# Side-chain replacements in a nanobody against KhpA

The target is KhpA, an RNA-binding protein from a Desulfobacteraceae bacterium.

Target sequence, possibly a single domain: MGSIPNLIRTIVEEIVDHPEQIQINEVKSSQVTVIELNIAKEDNGLLIGKKGKVITSLRNIVDAAIGKQGMAGRIYFQIIGL

The site lies mostly on the target's strands, from Gln23 to Asn38 and from Tyr76 to Ile79. It extends to the terminal Ile80, Gly81 and Leu82, and to helical residues Arg59, Asn60 and Asp63.

Starting nanobody: EVQLQESGGGLVQAGGSLRLSCAASGSIASYDLAGWYRQAPGKQREVVAVITNDGITLYVDSVKGRFTISRDNAKNTVYLQMNSLKPEDTAVYYCNVLRAGPYGIDEWGKGTLVTVSS

A model of the two together, with the target as the first chain:
Amino acid sequence: MGSIPNLIRTIVEEIVDHPEQIQINEVKSSQVTVIELNIAKEDNGLLIGKKGKVITSLRNIVDAAIGKQGMAGRIYFQIIGL
Amino acid sequence: EVQLQESGGGLVQAGGSLRLSCAASGSIASYDLAGWYRQAPGKQREVVAVITNDGITLYVDSVKGRFTISRDNAKNTVYLQMNSLKPEDTAVYYCNVLRAGPYGIDEWGKGTLVTVSS
């Protein structure tokens, strides 16, 4: 698992009540990767946070890390099932 | 912010074809990624195909060579051509658009059912 998925897991583990249900999948082609995050449904509120502030911050941090690696436009972070 | 409406689902015999359409209520040109996802009964939603704004595609292995994603930004529509359909392709198919980066958002459609009979 690359550095971006490890970053996502590290952050999300500290936010949710059911870290054992965190699933992070990478789906890859030669040019594009989609990193998919799934969490326990009962943790959706914790991940979203008040007025969506937690999930917005997570997206911003992850996108900044993607950009630092020169992977903007090649790696996308998708949160499934919210 | 856009609303997405899928169409083209239905019942089809194995080996058949369907074309799904996803009409957006507004411009999708600012969304970096458009895609189709599916959810079979009792399964998690999974990616089927995505396409970037500049036309780069990604397919899950189980549909490669059978499915084709396209987007038409002028018509604000995303398509999924599904050929050589198999019973295991049976699922609700969801359209998605994603804008990455700061203030990024994603939008999901409500889904369209595809049933493939043997």

The nanobody engages this surface with its framework and all three binding loops, CDR1 to CDR3. Numbering is sequential along each chain and follows no antibody scheme. Each mutant is built on, and compared with, the incumbent, the best design so far. All structures and binding effects here are computed, not measured.

## L33F and P102I

Binder Leu33 in CDR1 rests against target Tyr76, while Pro102 in CDR3 grazes target Asn60. Introduced together, L33F and P102I lower predicted affinity. Phe33 adds contact with target Gln78, and the Ile102 backbone hydrogen-bonds to Asn60. Extra bulk or the loss of proline's rigidity may outweigh these gains.

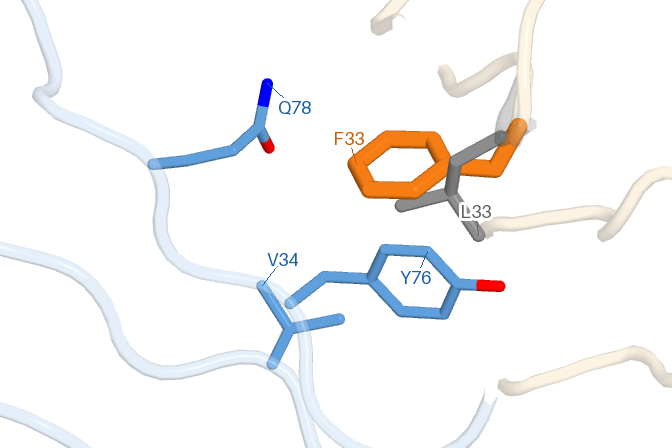
L33F beside target Val34, Tyr76 and Gln78, with the old side chain gray, the new one orange and target residues blue. Only one of the repeated predictions is pictured each time, with dashes for its possible hydrogen bonds; some don't hold up in repeat predictions, and the text doesn't count them.

## D106N

Binder Asp106 in CDR3 forms a salt bridge with target Arg59. Against the incumbent, D106N wins on predicted affinity and is carried forward.

Asn106 hydrogen-bonds to target Gln78 and the backbones of Ile79 and Leu82. Binder Trp108 also settles against target Gly81 and Leu82, bonding to the latter's backbone. An amide can donate hydrogen bonds where a carboxylate cannot, which probably suits this stretch of accessible backbone.

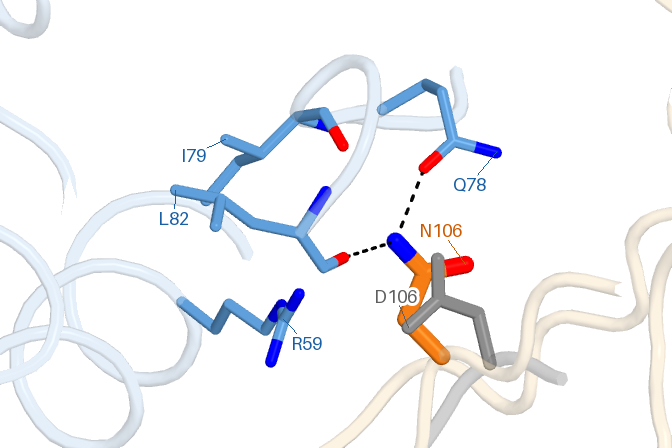
D106N with target Arg59, Gln78, Ile79 and Leu82.

## L33V and G101R

Binder Leu33 contacts target Tyr76, and the backbone of Gly101 in CDR3 bonds to target Asp63. Modeling suggests that, with L33V and G101R, the binder loses affinity. Val33 still meets Tyr76, but Arg101 only brushes Asp63 despite their opposite charges. The lost backbone bond may need glycine's flexibility, though the shorter valine could also contribute.

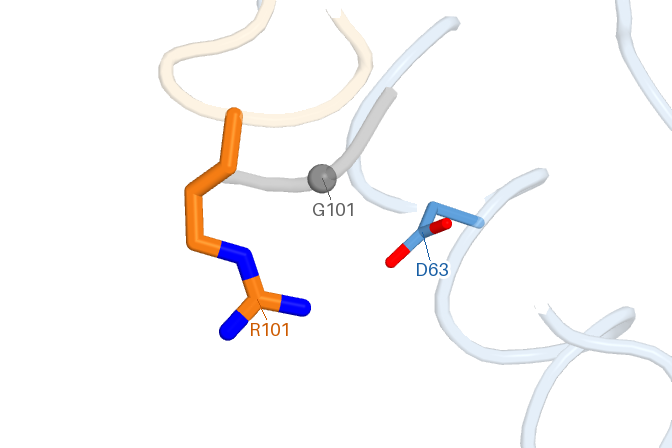
G101R with target Asp63.

## S30I

Binder Ser30 in CDR1 makes no lasting target contact. Introducing S30I compromises predicted affinity. Ile30 is equally unengaged, yet binder Asn106 loses its bonds to the target backbone and Trp108 leaves target Gly81. The effect appears to be indirect.

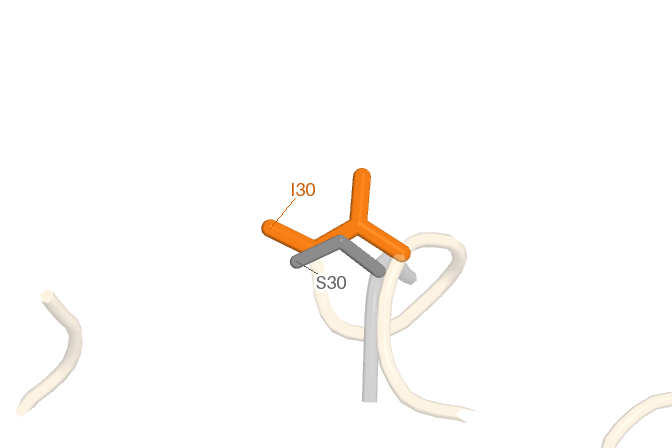
S30I, with no target residue near enough to draw.

## I105L

Binder Ile105 in CDR3 has no steady partner on the target. The I105L mutant beats the incumbent on predicted affinity and takes its place. Leu105 has no partner either, so contacts do not explain the gain. Moving the side-chain branch away from the backbone might help the loop position neighboring Asn106.

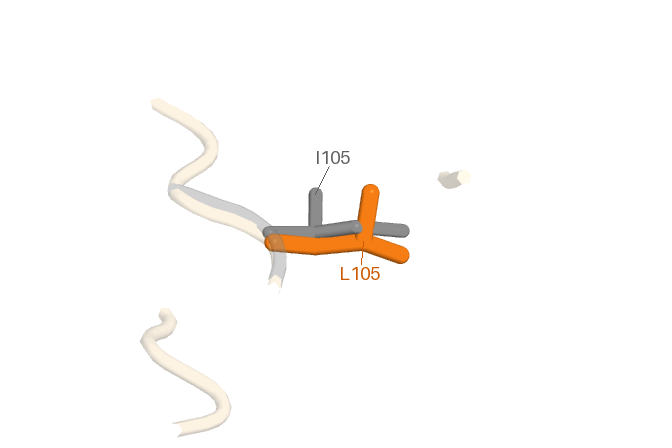
I105L, with no target residue near enough to draw.

## L105S

Binder Leu105 makes no persistent target contact. Upon L105S, the modeled binder loses affinity. Ser105 also stays clear, but binder Asn106 loses its bond to target Leu82, and Trp108 no longer lies against target Gly81 and Leu82. A larger hydrophobic residue here may support the neighbors that do engage.

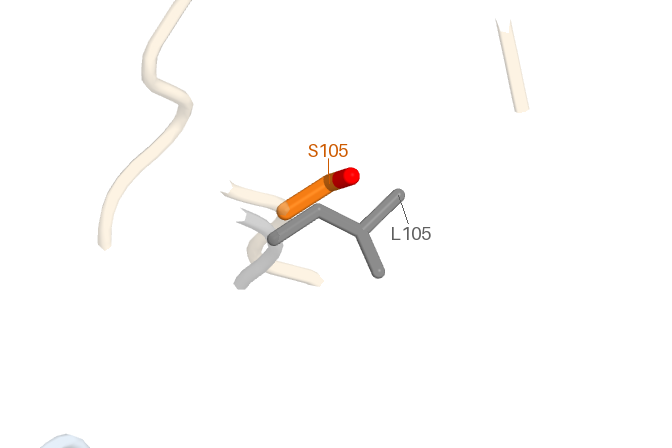
L105S, with no target residue near enough to draw.

## T57H and N96Q

Binder Thr57 in CDR2 skims target Ser29, and Asn96 in CDR3 hydrogen-bonds to target Gln78. Together, T57H and N96Q severely compromise predicted affinity. Both new residues keep those contacts and binder Asn106 gains packing with target Leu82, but Trp108 parts from Gln78. The longer glutamine may disturb that cluster, although the histidine's share is unknown.

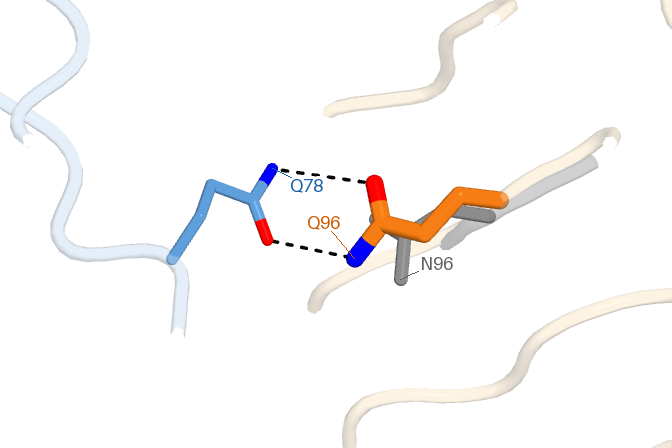
N96Q with target Gln78.

## S30I alongside Leu105

Binder Ser30, still without a steady contact, is replaced again in a design that now carries Leu105. Against this incumbent, S30I ties on predicted affinity and is not kept. Ile30 remains unengaged, and binder Trp108 loses its bond to the target Leu82 backbone. A replacement's cost can apparently depend on the surrounding sequence.

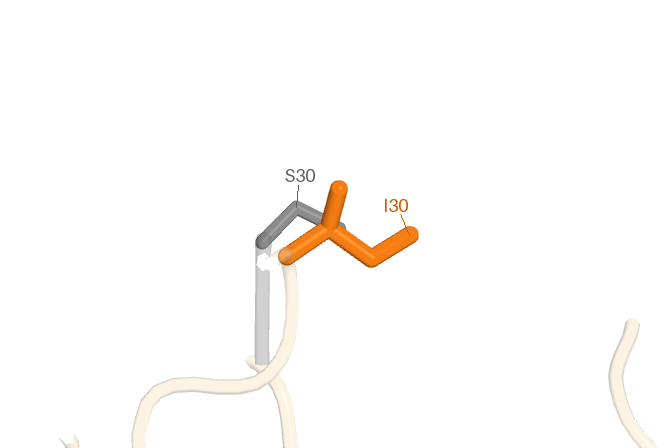
S30I, again with no target residue near enough to draw.

## G101A and N106D

Binder Gly101 bonds to target Asp63, while Asn106 touches target Arg59 and bonds to Gln78 and the Leu82 backbone. Introducing G101A and N106D gives far lower predicted affinity.

Asp106 restores the Arg59 salt bridge, and binder Asp54 forms another with target Arg74. However, Ala101 disengages, the amide's bonds disappear, and binder Trp108 releases target Gly81 and Leu82. Two salt bridges seem a poor exchange for that network.

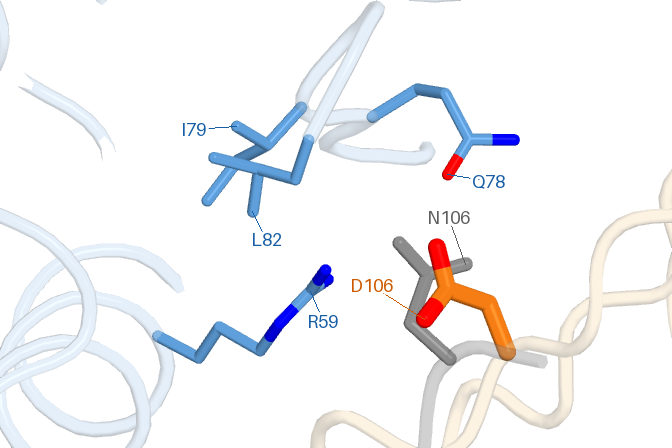
N106D with target Arg59, Gln78, Ile79 and Leu82.

## I56G and L58Y

In the binder's CDR2, Ile56 lies against target Gln31 and Val32, and Leu58 against target Val27, Lys28, Ser29 and Val32. The mutant with I56G and L58Y wins on predicted affinity and becomes the incumbent.

Gly56 hardly reaches Gln31, while Tyr58 covers Val27 through Ser29. The backbone of binder Thr57 now bonds to Ser29 and Gln31, and binder Thr52 meets Val32, although framework Tyr37 loses target Gln78. Glycine may let the loop approach more closely while tyrosine supplies a broad packing surface.

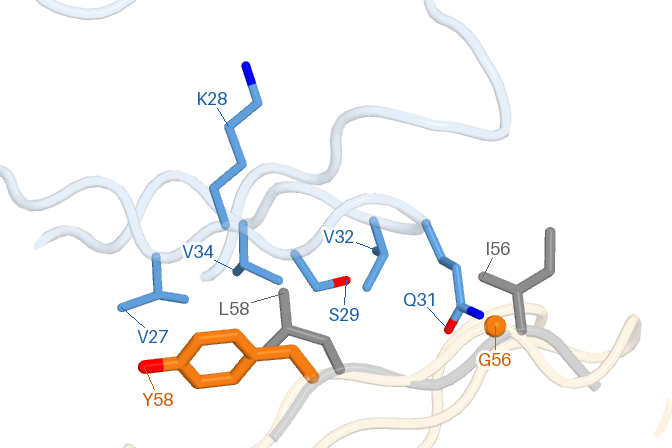
I56G and L58Y with target Val27, Lys28, Ser29, Gln31 and Val32.

## Y58L and N106T

Binder Tyr58 covers target Val27 through Ser29, and Asn106 bonds to target Gln78 and Leu82. Modeling indicates that Y58L with N106T costs affinity. Leu58 regains target Val32, but Thr106 makes only glancing contacts, and binder Leu98 shifts from target Tyr76 to Gln78. Losing the ring, the amide or both could be responsible.

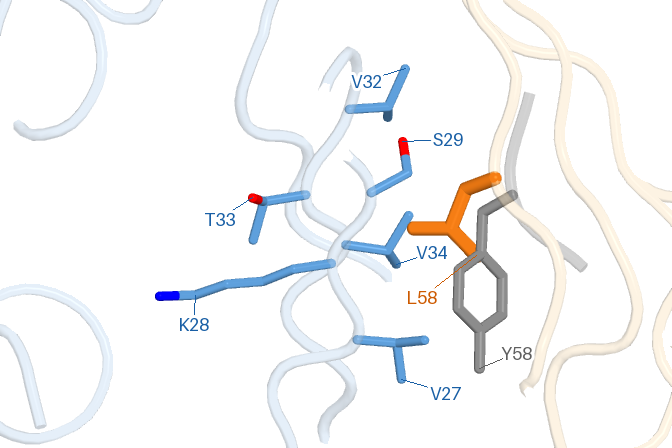
Y58L with target Val27, Lys28, Ser29 and Val32.

## L33R

Binder Leu33 leans on target Tyr76. Introduced alone, L33R sharply reduces predicted affinity. No reliable pose emerges, so the new contacts are unknown. A long, charged side chain plausibly fits poorly in this largely hydrophobic patch.

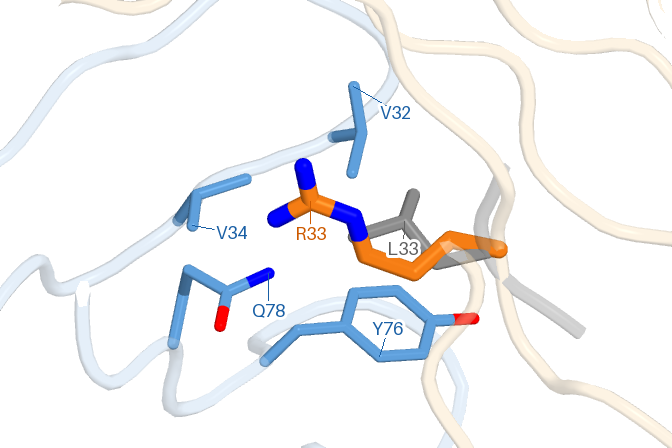
L33R laid onto the earlier design's pose, with target Val32, Val34, Tyr76 and Gln78.

## Y58N

Binder Tyr58 spans target Val27, Lys28 and Ser29. Against the incumbent, Y58N loses on predicted affinity. Asn58 bonds to the target backbone at Val27 and Val32, and binder Tyr37 recovers target Gln78, but bonds from binder Gln44 to target Gln23 and Thr57 to target Gln31 are lost. The new polar contacts apparently cannot replace the ring's packing.

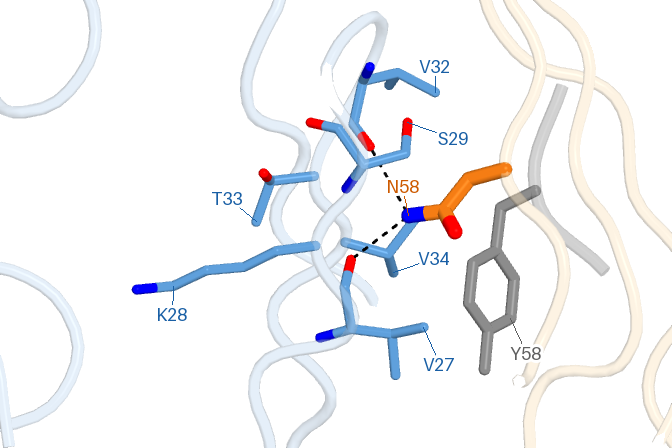
Y58N with target Val27, Lys28, Ser29 and Val32.

## Y58V

Y58V puts a small hydrophobic residue where binder Tyr58 meets target Val27 through Ser29. Modeling suggests that the binder loses affinity. Val58 touches the same residues plus target Val32, while the same Gln44 and Thr57 bonds break. Hydrophobicity alone seems insufficient, pointing to tyrosine's size or shape.

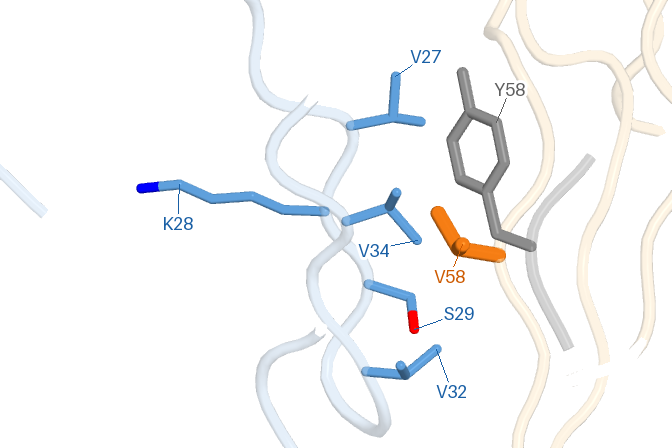
Y58V with target Val27, Lys28, Ser29 and Val32.

## L33W

Binder Leu33 sits against the ring of target Tyr76. Introducing L33W gives much weaker predicted affinity. The pose is too uncertain to assign contacts. Tryptophan may simply be too large, a problem that arginine could share.

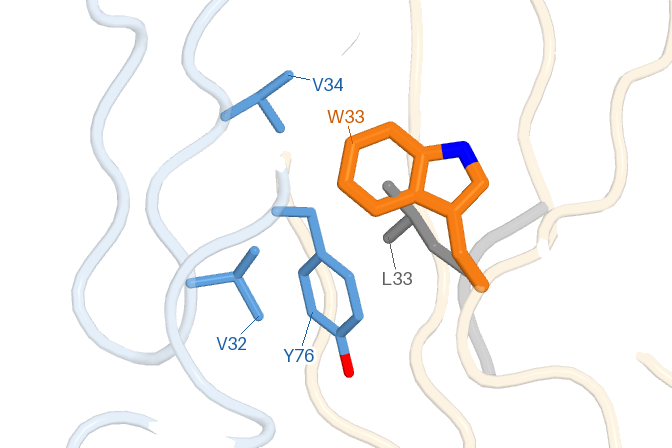
L33W laid onto the earlier design's pose, with target Val32, Val34 and Tyr76.

## T57S

Binder Thr57 bonds through its backbone to target Ser29 and Gln31, and through its side chain to Gln31. T57S ties with the incumbent on predicted affinity, and threonine stays. Ser57 keeps only the backbone bonds, suggesting that they matter more than the side-chain bond.

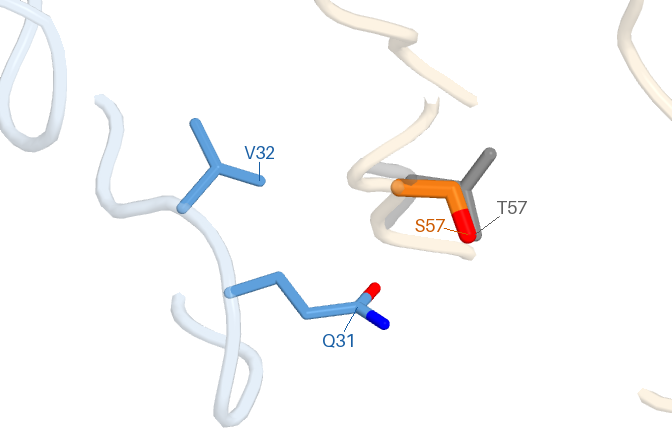
T57S with target Gln31 and Val32.

## L33I and T52G

Binder Leu33 and Thr52 both contact target Tyr76, and Thr52 also meets target Val32. Upon L33I and T52G, the modeled binder suffers a large loss of affinity. Ile33 retains Tyr76, but Gly52 scarcely reaches it, and binder Trp108 loses packing with target Gly81 and Leu82. Removing threonine may leave a gap, though isoleucine's shape could also hurt.

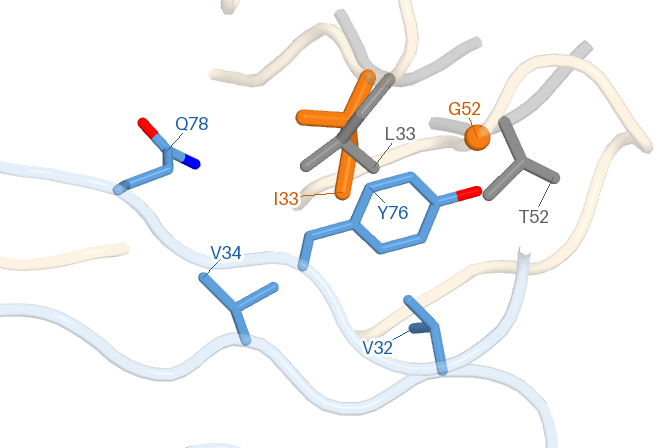
L33I and T52G with target Val32, Val34, Tyr76 and Gln78.

## Y58L and N106G

Binder Tyr58 rests along target Val27 through Ser29, while Asn106 bonds to target Gln78 and Leu82. Together, Y58L and N106G greatly reduce predicted affinity. Leu58 adds target Val32, which binder Thr52 loses, and Gly106 holds no stable contact. Since Y58L costs less when paired with N106T, glycine appears poorer than threonine at 106, perhaps because it loosens the loop.

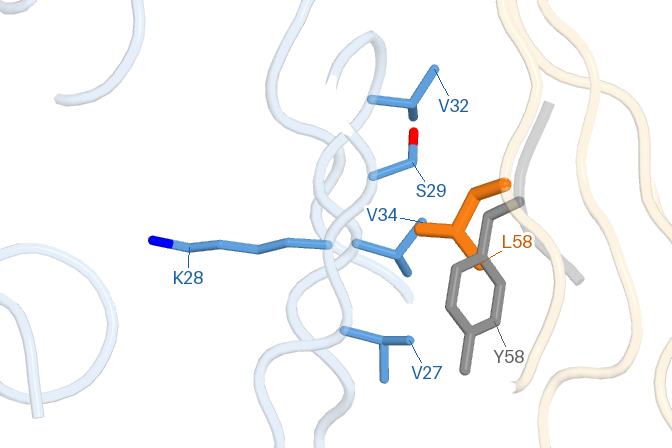
Y58L with target Val27, Lys28, Ser29 and Val32.

## D106N, I105L, I56G and L58Y together

The best design carries these four replacements. Its predicted affinity is far better than the starting nanobody's, and its interface is modeled with confidence.

Final sequence: EVQLQESGGGLVQAGGSLRLSCAASGSIASYDLAGWYRQAPGKQREVVAVITNDGGTYYVDSVKGRFTISRDNAKNTVYLQMNSLKPEDTAVYYCNVLRAGPYGLNEWGKGTLVTVSS

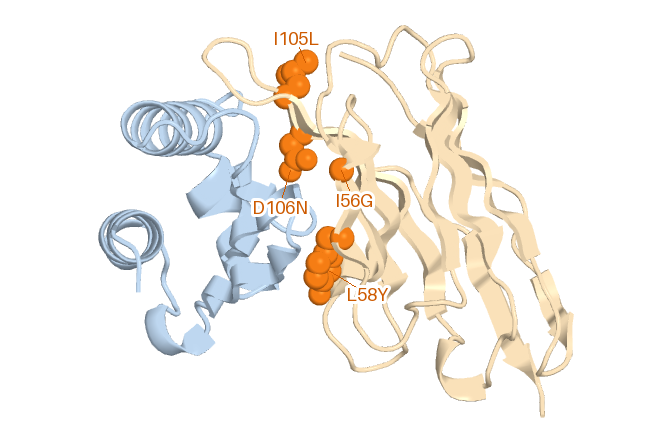
The final complex, with the target pale blue, the binder pale orange and the side chains that differ from the start as orange spheres.

## What KhpA wants from a binder

Near target Gln78 and the chain's end, the predictions favor a neutral amide at binder position 106, accompanied by Asn96 and framework Trp108. They also prefer leucine at binder position 105, although it makes no steady contact.

Along target Val27 to Val32, they favor binder Tyr58 paired with Gly56, and backbone hydrogen bonds from threonine or serine at 57. Around target Tyr76, the preferred design keeps binder Asp32, Leu33, Thr52 and Leu98, while Gly101 offers its backbone to target Asp63.

The predictions argue against arginine or tryptophan at binder position 33, valine or asparagine at 58, serine at 105, and aspartate or glycine at 106. Replacements at 52, 96 and 101 appear only in losing pairs, so caution there rests on weaker evidence. An added salt bridge or hydrogen bond is worth judging by what it displaces elsewhere in the interface.